# Mutating a minibinder against a Micromonospora ANTAR domain protein

## The target and its site

The target was an ANTAR domain-containing protein from Micromonospora, and the sequence used may represent just one domain of it.

Target sequence: MDQATELEWLRERVKGLETALQCSRRELIDVRCRLALIARVAGDLERAKRAPGVAFGAINAALYSEPQSLRQVGRHLSRRPRPIV

The site was a helical, largely hydrophobic surface that included the aromatic rings of Phe56 and Tyr64 and the polar side chain of Asn60. The binder was a 78-residue minibinder with three helices.

Starting binder sequence: SPRRRADRAKIRFIRALARGASRRVVLEAHREATLAEMAAIEAAIETAGGDERERGRRKLRQLRQHLRIIERKLRELD

The two are predicted to dock like this:
Amino acid sequence: MDQATELEWLRERVKGLETALQCSRRELIDVRCRLALIARVAGDLERAKRAPGVAFGAINAALYSEPQSLRQVGRHLSRRPRPIV
Amino acid sequence: SPRRRADRAKIRFIRALARGASRRVVLEAHREATLAEMAAIEAAIETAGGDERERGRRKLRQLRQHLRIIERKLRELD
């Protein structure tokens, strides 16, 4: 296999990995946003600034709603890509 | 009262979650809060009018879905 063909194959692999990395970063940011919301709601509850029912609803929404960045990779890839270690 | 019991269970759950209690402790507190809220909604439906009763039924369906998830996660810990 010539060197130019191998370089093209490697460039496509790098692009795919960059896409997967960006998807993983978006998921991480979404999780961090959900955790920040939970921490804020718990703090408000401790300071009696939020009713328990409202706090419970907000936490369930943070735990069970679809991520804000729910868009799949956008090219009919199968399931949501998972981070690769 | 069912509402007061539900509120106390919610507070216990949220505090366990915020303290970083063990996964089992948090899941058990979440289940207890969910069950207590369902009981409070069921009690409220007994005296509710049509629109309020329908809203309560929708919340019960949602809470049942959450409960199934919580119970599955507890089984995964065993």
């Amino acid at each position: 296999m010539d060197q130019a063909t191998e370089l093209e194959w490697l460039r496509e692999r790098v692009k795919g990995l960059e896409t997967a990395l960006q998807c993983s970063r978006r998921e991480l940011i979404d999780v961090r946003c959900r955790l920040a919301l939970i921490a804020r709601v718990a703090g408000d509850l401790e300071r009696a600034k939020r009713a328990p029912g409202v706090a419970f609803g907000a936490i369930n929404a943070a735990l069970y709603s679809e991520p804000q960045s729910l868009r799949q990779v956008g090219r009919h890839l199968s399931r949501r890509p998972r981070p690769i270690v | 009262s069912p509402r007061r019991r539900a509120d106390r269970a919610k507070i216990r759950f949220i505090r366990a979650l915020a303290r970083g209690a063990s996964r089992r402790v948090v899941l058990e507190a979440h289940r207890e809060a969910t069950l207590a809220e369902m009981a409070a909604i069921e009690a409220a439906i007994e005296t509710a009018g049509g629109d309020e009763r329908e809203r309560g039924r929708r919340k019960l369906r949602q809470l049942r879905q959450h409960l199934r998830i919580i119970e599955r996660k507890l089984r995964e810990l065993d």

All structures and binding effects here were computed, and experiments would be needed to confirm them. A script chose the mutations, all in the binder, and each mutant was compared with its parent, the best design up to that point.

## Leucine in place of Phe13 and serine in place of Ile69

Phe13, in the binder's first helix, lay against target Phe56 and Ile59, while Ile69, in the third, touched target Tyr64. Once leucine and serine replaced them, the predicted interaction was severely undermined, and no reliable pose emerged. Both mutations removed hydrophobic surface, a plausible cause, but their effects could not be separated. The starting design remained the parent.

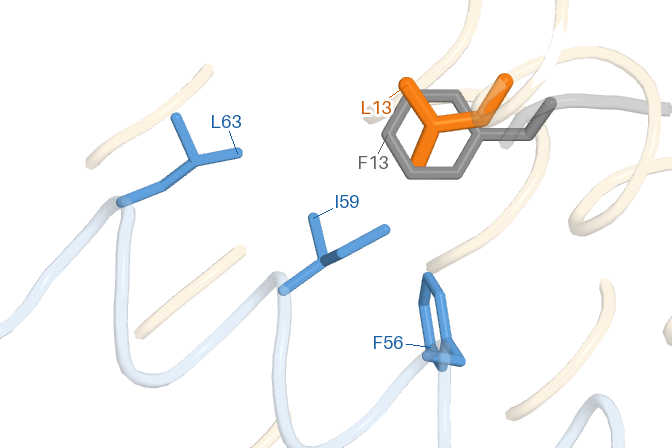
Leucine in place of Phe13 near target Phe56, Ile59 and Leu63, with the old side chain gray, the new one orange and target residues blue. Throughout, dashed lines are the polar contacts of just the one model drawn; the text counts only contacts that most of the models share.

## Serine in place of Ala33

Ala33, in the second helix, rested on target Phe56. With serine there, predicted binding was far weaker than the parent's, and the binder could not be placed with confidence. Serine adds only a hydroxyl, but burying that group against an aromatic ring without a hydrogen-bond partner was probably costly.

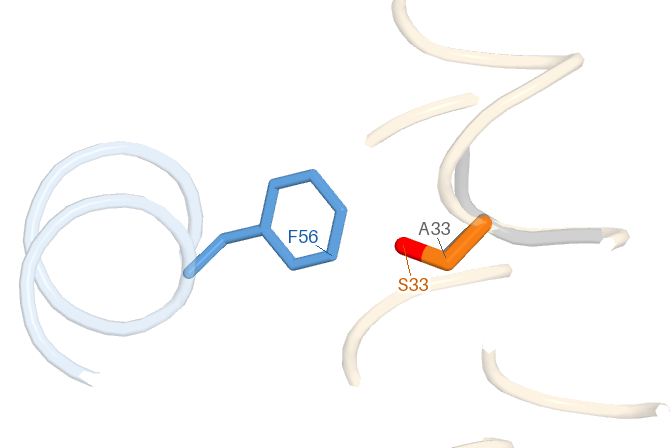
Serine in place of Ala33 beside target Phe56, with the mutant laid onto the parent's pose.

## Tyrosine in place of Lys10

Lys10, in the first helix, ran along target Pro52, Gly53 and Phe56. The model suggested that tyrosine here greatly hindered recognition, leaving no dependable pose. A flexible lysine can bend away from a close surface, whereas a rigid ring may have found no room.

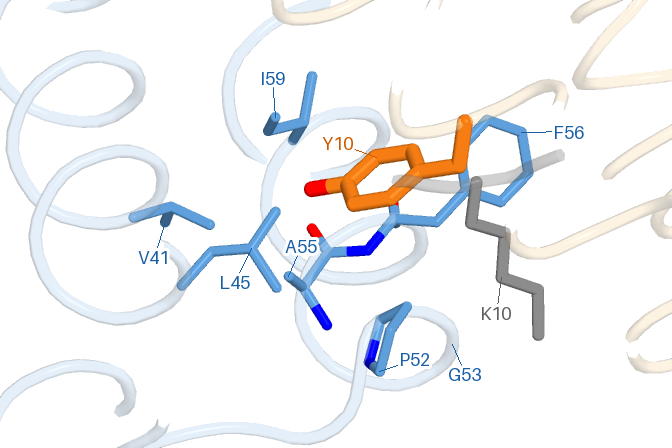
Tyrosine in place of Lys10, with target residues including Pro52, Gly53 and Phe56.

## Threonine in place of Ile14

Ile14, in the first helix, nestled among target Ala42, Leu45, Ala55 and Ile59. The threonine mutant was predicted to bind more loosely, and its placement was uncertain. Threonine is branched like isoleucine but smaller and polar, so it probably filled this hydrophobic hollow poorly.

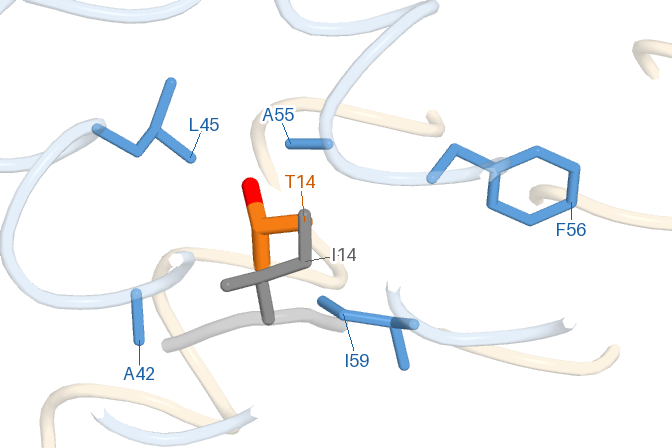
Threonine in place of Ile14 among target Ala42, Leu45, Ala55, Phe56 and Ile59.

## Proline in place of Arg23 and serine in place of Glu37

Both positions lay in the second helix, where Arg23 had no lasting target contact and Glu37 only grazed target Phe56. Introducing proline and serine increased the predicted affinity, and this mutant became the parent.

Pro23 stayed clear of the target, Ser37 still only brushed Phe56, and binder Leu17 lost touch with target Ile59. These contacts did not explain the gain. Proline may have suited the start of the helix, or removing a charge near the ring may have helped, but neither mutation was tested alone.

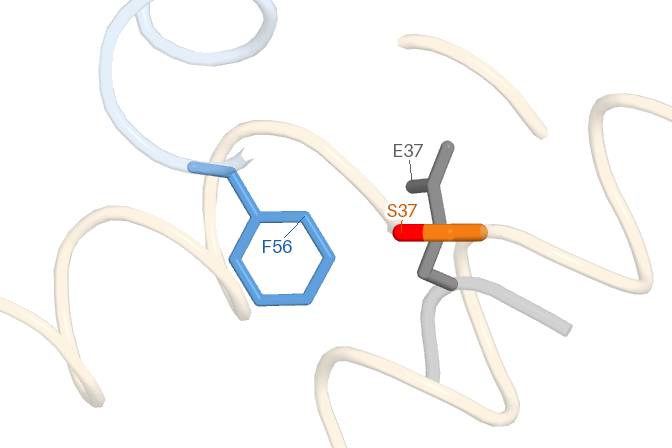
Serine in place of Glu37 beside target Phe56.

## Arginine in place of Gln65

Gln65, in the third helix, made no persistent contact with the target. Once arginine was substituted, the predicted interaction stayed about as in the parent, which was retained. Arg65 did not engage the target either, so its charge apparently had little to act on.

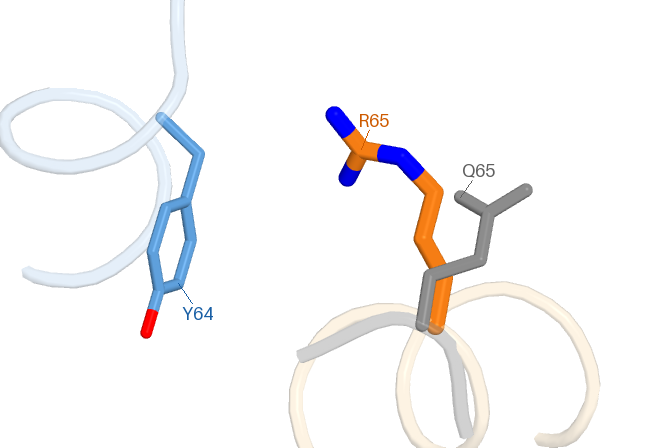
Arginine in place of Gln65, shown with target Tyr64.

## Aspartate in place of Arg15

Arg15, in the first helix, lay against target Glu46 and formed a salt bridge with it. With aspartate, computed binding was weaker than the parent's. Asp15 held no steady contact, and binder Ile11 lost target Leu45, although binder Leu17 regained target Ile59. The mutation both removed the bridge and put a negative charge near Glu46, so repulsion was one possible cause.

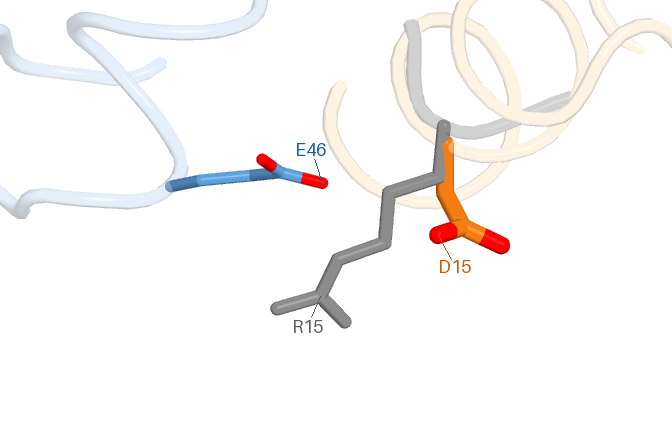
Aspartate in place of Arg15 near target Glu46.

## Methionine in place of Asp7 and lysine in place of Ser37

Asp7, in the first helix, touched target Pro52, and Ser37 sat at the edge of target Phe56. The model suggested that methionine and lysine together badly impaired recognition, and it gave no trustworthy pose. Either longer side chain might have crowded the interface, but the pair did not reveal which.

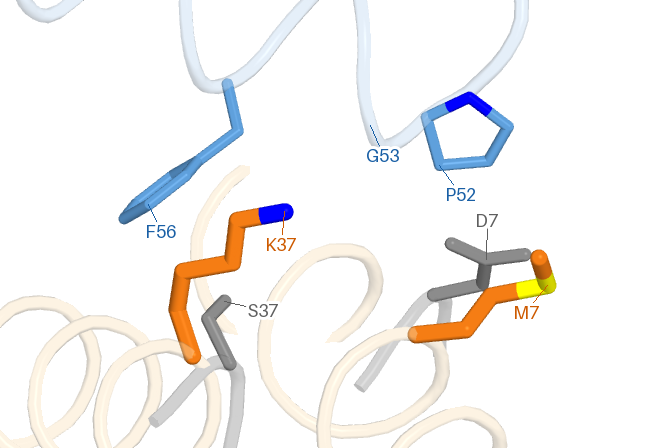
Methionine in place of Asp7 and lysine in place of Ser37, with target Pro52, Gly53 and Phe56.

## Alanine in place of Lys10

The parent's Lys10 still contacted target Pro52, Gly53 and Phe56. The sequence containing alanine was predicted to bind more tightly and became the new parent.

Ala10 kept Pro52 and Phe56 but no longer reached Gly53, and binder Ser37 now settled against Phe56. A small, helix-favoring residue probably let the surfaces fit more closely, which would also account for the result with tyrosine.

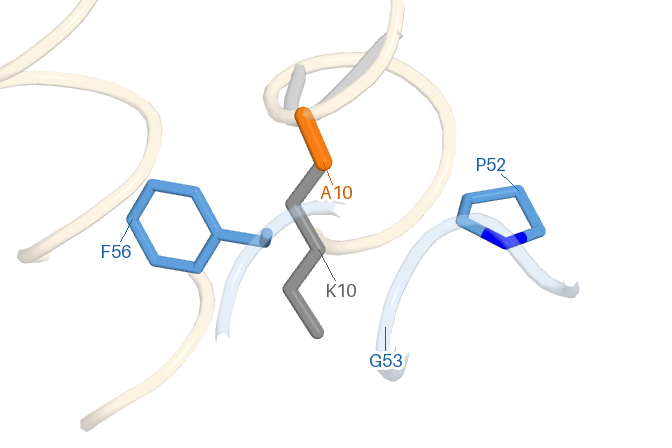
Alanine in place of Lys10 facing target Pro52, Gly53 and Phe56.

## Proline in place of Arg15

Arg15 still formed its salt bridge with target Glu46. Introducing proline increased the computed affinity, and the mutation was carried forward.

Pro15 had no stable target contact, so the contacts offered no explanation. Proline usually disturbs a helix, and any helpful change in backbone shape remained conjecture. The bridge was evidently dispensable, which suggested that aspartate had suffered from something else, perhaps its charge.

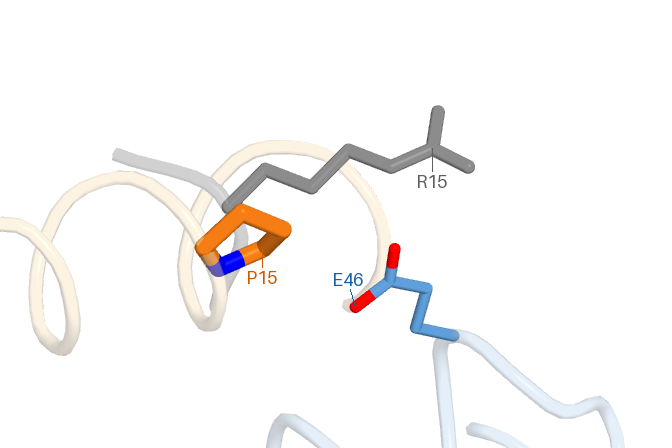
Proline in place of Arg15 near target Glu46.

## Phenylalanine in place of His66

His66, in the third helix, leaned on target Asn60 and Tyr64. Once phenylalanine took its place, the predicted interaction was essentially preserved, and the parent was kept. Phe66 touched the same residues, suggesting that a flat ring mattered more here than histidine's polar nitrogens.

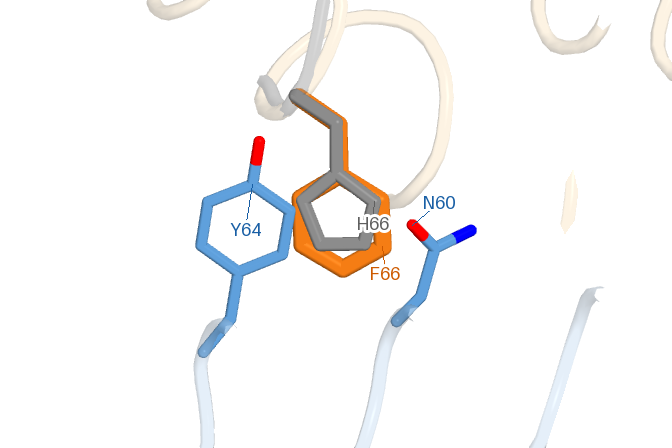
Phenylalanine in place of His66 against target Asn60 and Tyr64.

## Methionine in place of Leu17 and serine in place of Ala33

Leu17, in the first helix, contacted target Ile38 and Ile59, and Ala33 lay on target Phe56. With methionine and serine, predicted binding was much weaker than the parent's, with no convincing pose. Serine alone had been damaging in the starting design, so this mutant said little about methionine.

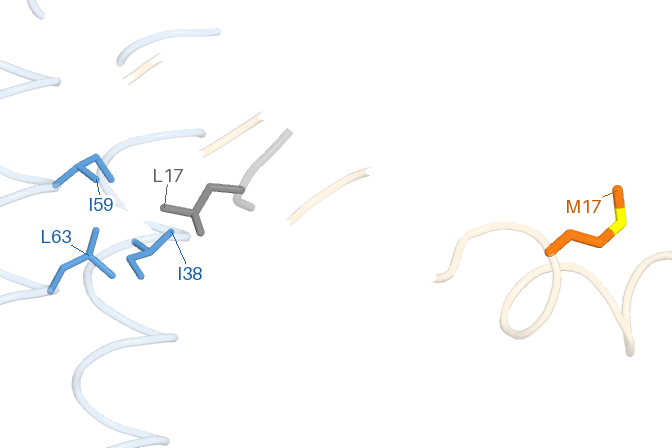
Methionine in place of Leu17 near target Ile38, Ile59 and Leu63, with the mutant laid onto the parent's pose.

## Alanine in place of Ser37

Ser37 rested against target Phe56. The model suggested that alanine here had little effect on recognition, and serine was retained. The binder adopted a different pose, however, with Ala37 touching target Leu63. The hydroxyl seemed unnecessary for predicted affinity, though the changed pose made this an imperfect comparison.

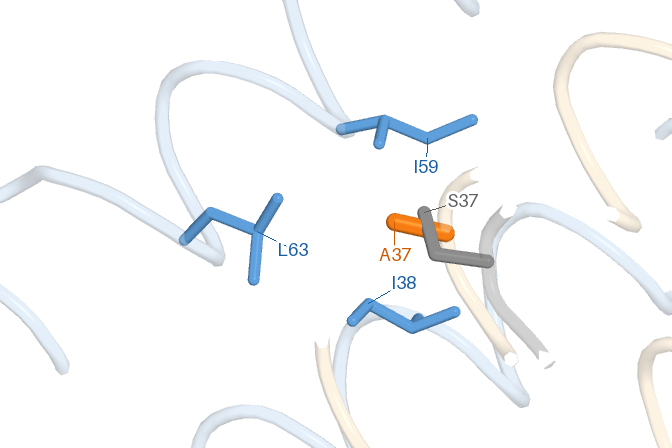
Alanine in place of Ser37 with target Ile38, Ile59 and Leu63, the parent laid onto the new pose.

## Proline in place of Ala10

Ala10 sat against target Pro52 in the parent. The proline mutant was predicted to bind far more loosely and had no well-defined pose. Proline lacks the backbone NH needed for helical hydrogen bonding, and it may have distorted the helix right at the contact surface. Its benefit at position 15 did not transfer.

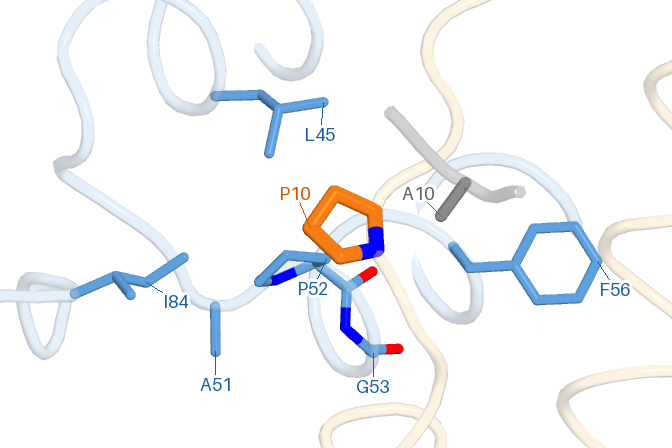
Proline in place of Ala10 near target Pro52, Gly53 and Phe56, with the mutant laid onto the parent's pose.

## Leucine in place of Ser37

Ser37 remained in contact with target Phe56. Introducing leucine sharply decreased the predicted affinity, and no credible pose was found. Serine and alanine had both fitted, so a bulky branched group probably crowded the ring. The original glutamate, also large, may have been able to turn toward solvent.

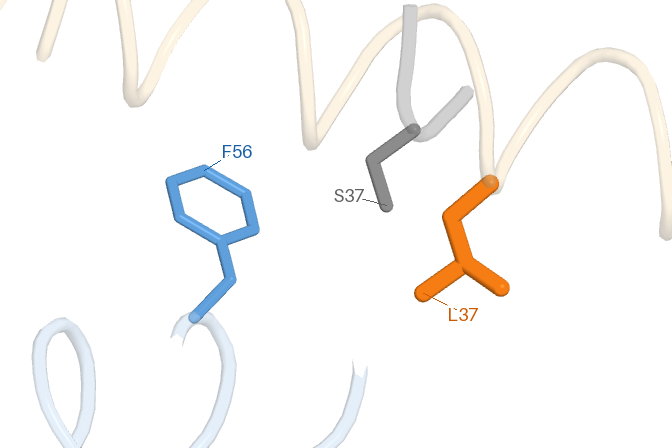
Leucine in place of Ser37 beside target Phe56, with the mutant laid onto the parent's pose.

## Methionine in place of Leu17

Leu17 lay against target Ile38 and Ile59. Once methionine alone was substituted, the predicted interaction was greatly weakened and the pose became unreliable. Hydrophobicity was apparently not enough, and leucine's compact branch may have matched the isoleucines better than a longer, more flexible chain. Each mutation in the earlier methionine and serine pair had now been unfavorable by itself.

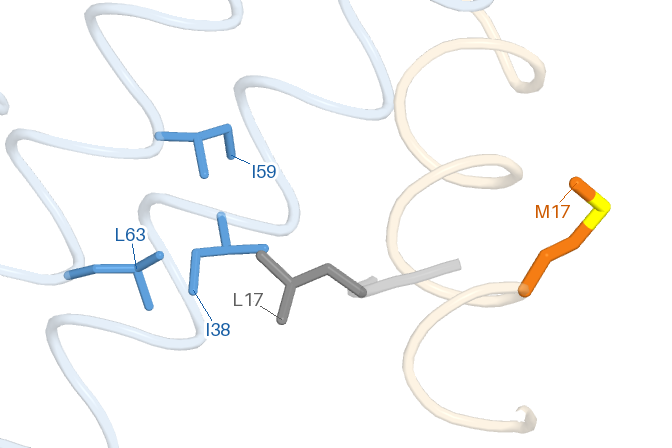
Methionine in place of Leu17 near target Ile38, Ile59 and Leu63, with the single mutant laid onto the parent's pose.

## Valine in place of Ile69

Ile69 touched target Tyr64. With valine, computed binding was roughly equivalent to the parent's, and isoleucine stayed. Val69 only skimmed the ring, so close packing here probably contributed little. This hinted that losing Phe13 had mattered in the first mutant, although serine was a harsher change than valine.

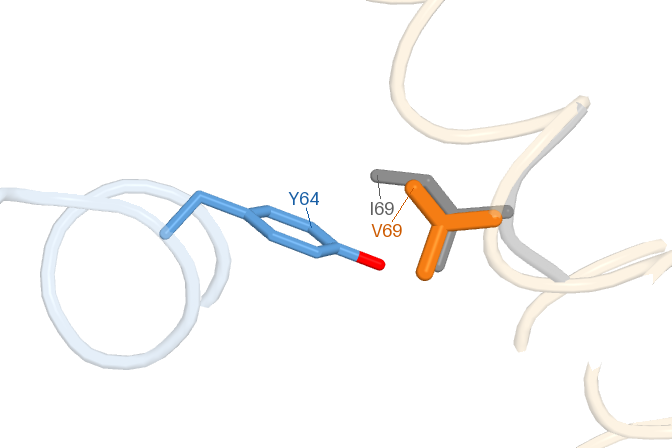
Valine in place of Ile69 beside target Tyr64.

## Leucine in place of Ala10 and glutamate in place of Leu17

Ala10 contacted target Pro52, and Leu17 contacted target Ile38 and Ile59. The model suggested that leucine and glutamate together strongly hindered recognition, with no secure placement of the binder. Bulk at position 10 and a charge against the isoleucines were both plausible causes, but neither was isolated.

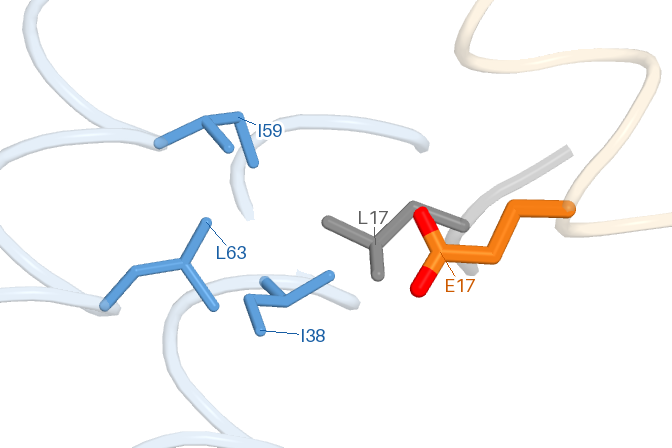
Glutamate in place of Leu17 near target Ile38, Ile59 and Leu63, with the mutant laid onto the parent's pose.

## The best design and what the predictions favored

The best design carried alanine in place of Lys10, proline in place of Arg15, proline in place of Arg23 and serine in place of Glu37. It was predicted to bind far better than the starting design, with a confidently modelled interface.

Final binder sequence: SPRRRADRAAIRFIPALARGASPRVVLEAHREATLASMAAIEAAIETAGGDERERGRRKLRQLRQHLRIIERKLRELD

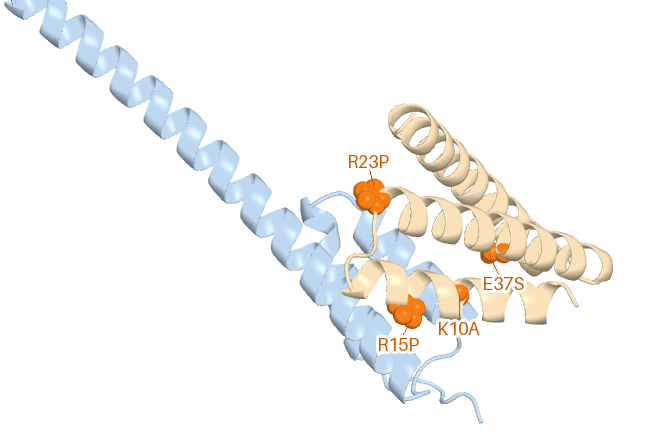
The whole final complex, with the target pale blue, the binder pale orange and side chains that differ from the start as orange spheres.

The predictions favored a closely fitted hydrophobic face on the binder's first helix. Ile14 filled the hollow around target Ala42, Leu45, Ala55 and Ile59, and Leu17 met target Ile38 and Ile59. Binder Phe13 covered target Phe56 and Ile59, while binder Asp7 and Ile11 lay on target Pro52, though none of these was mutated alone.

Near target Pro52 and Phe56, small binder residues were favored: alanine at 10 and 33, and serine or alanine at 37. Target Asn60 and Tyr64 accepted either ring tried at binder position 66, with isoleucine or valine nearby at 69. Binder His30, never mutated, touched target Phe56 and Tyr64 and hydrogen-bonded to Asn60. A salt bridge to target Glu46 was not required.

In the binder, the predictions argued against polar replacements at 14 and 33, tyrosine or proline at 10, aspartate at 15, leucine at 37, and even the seemingly mild methionine at 17.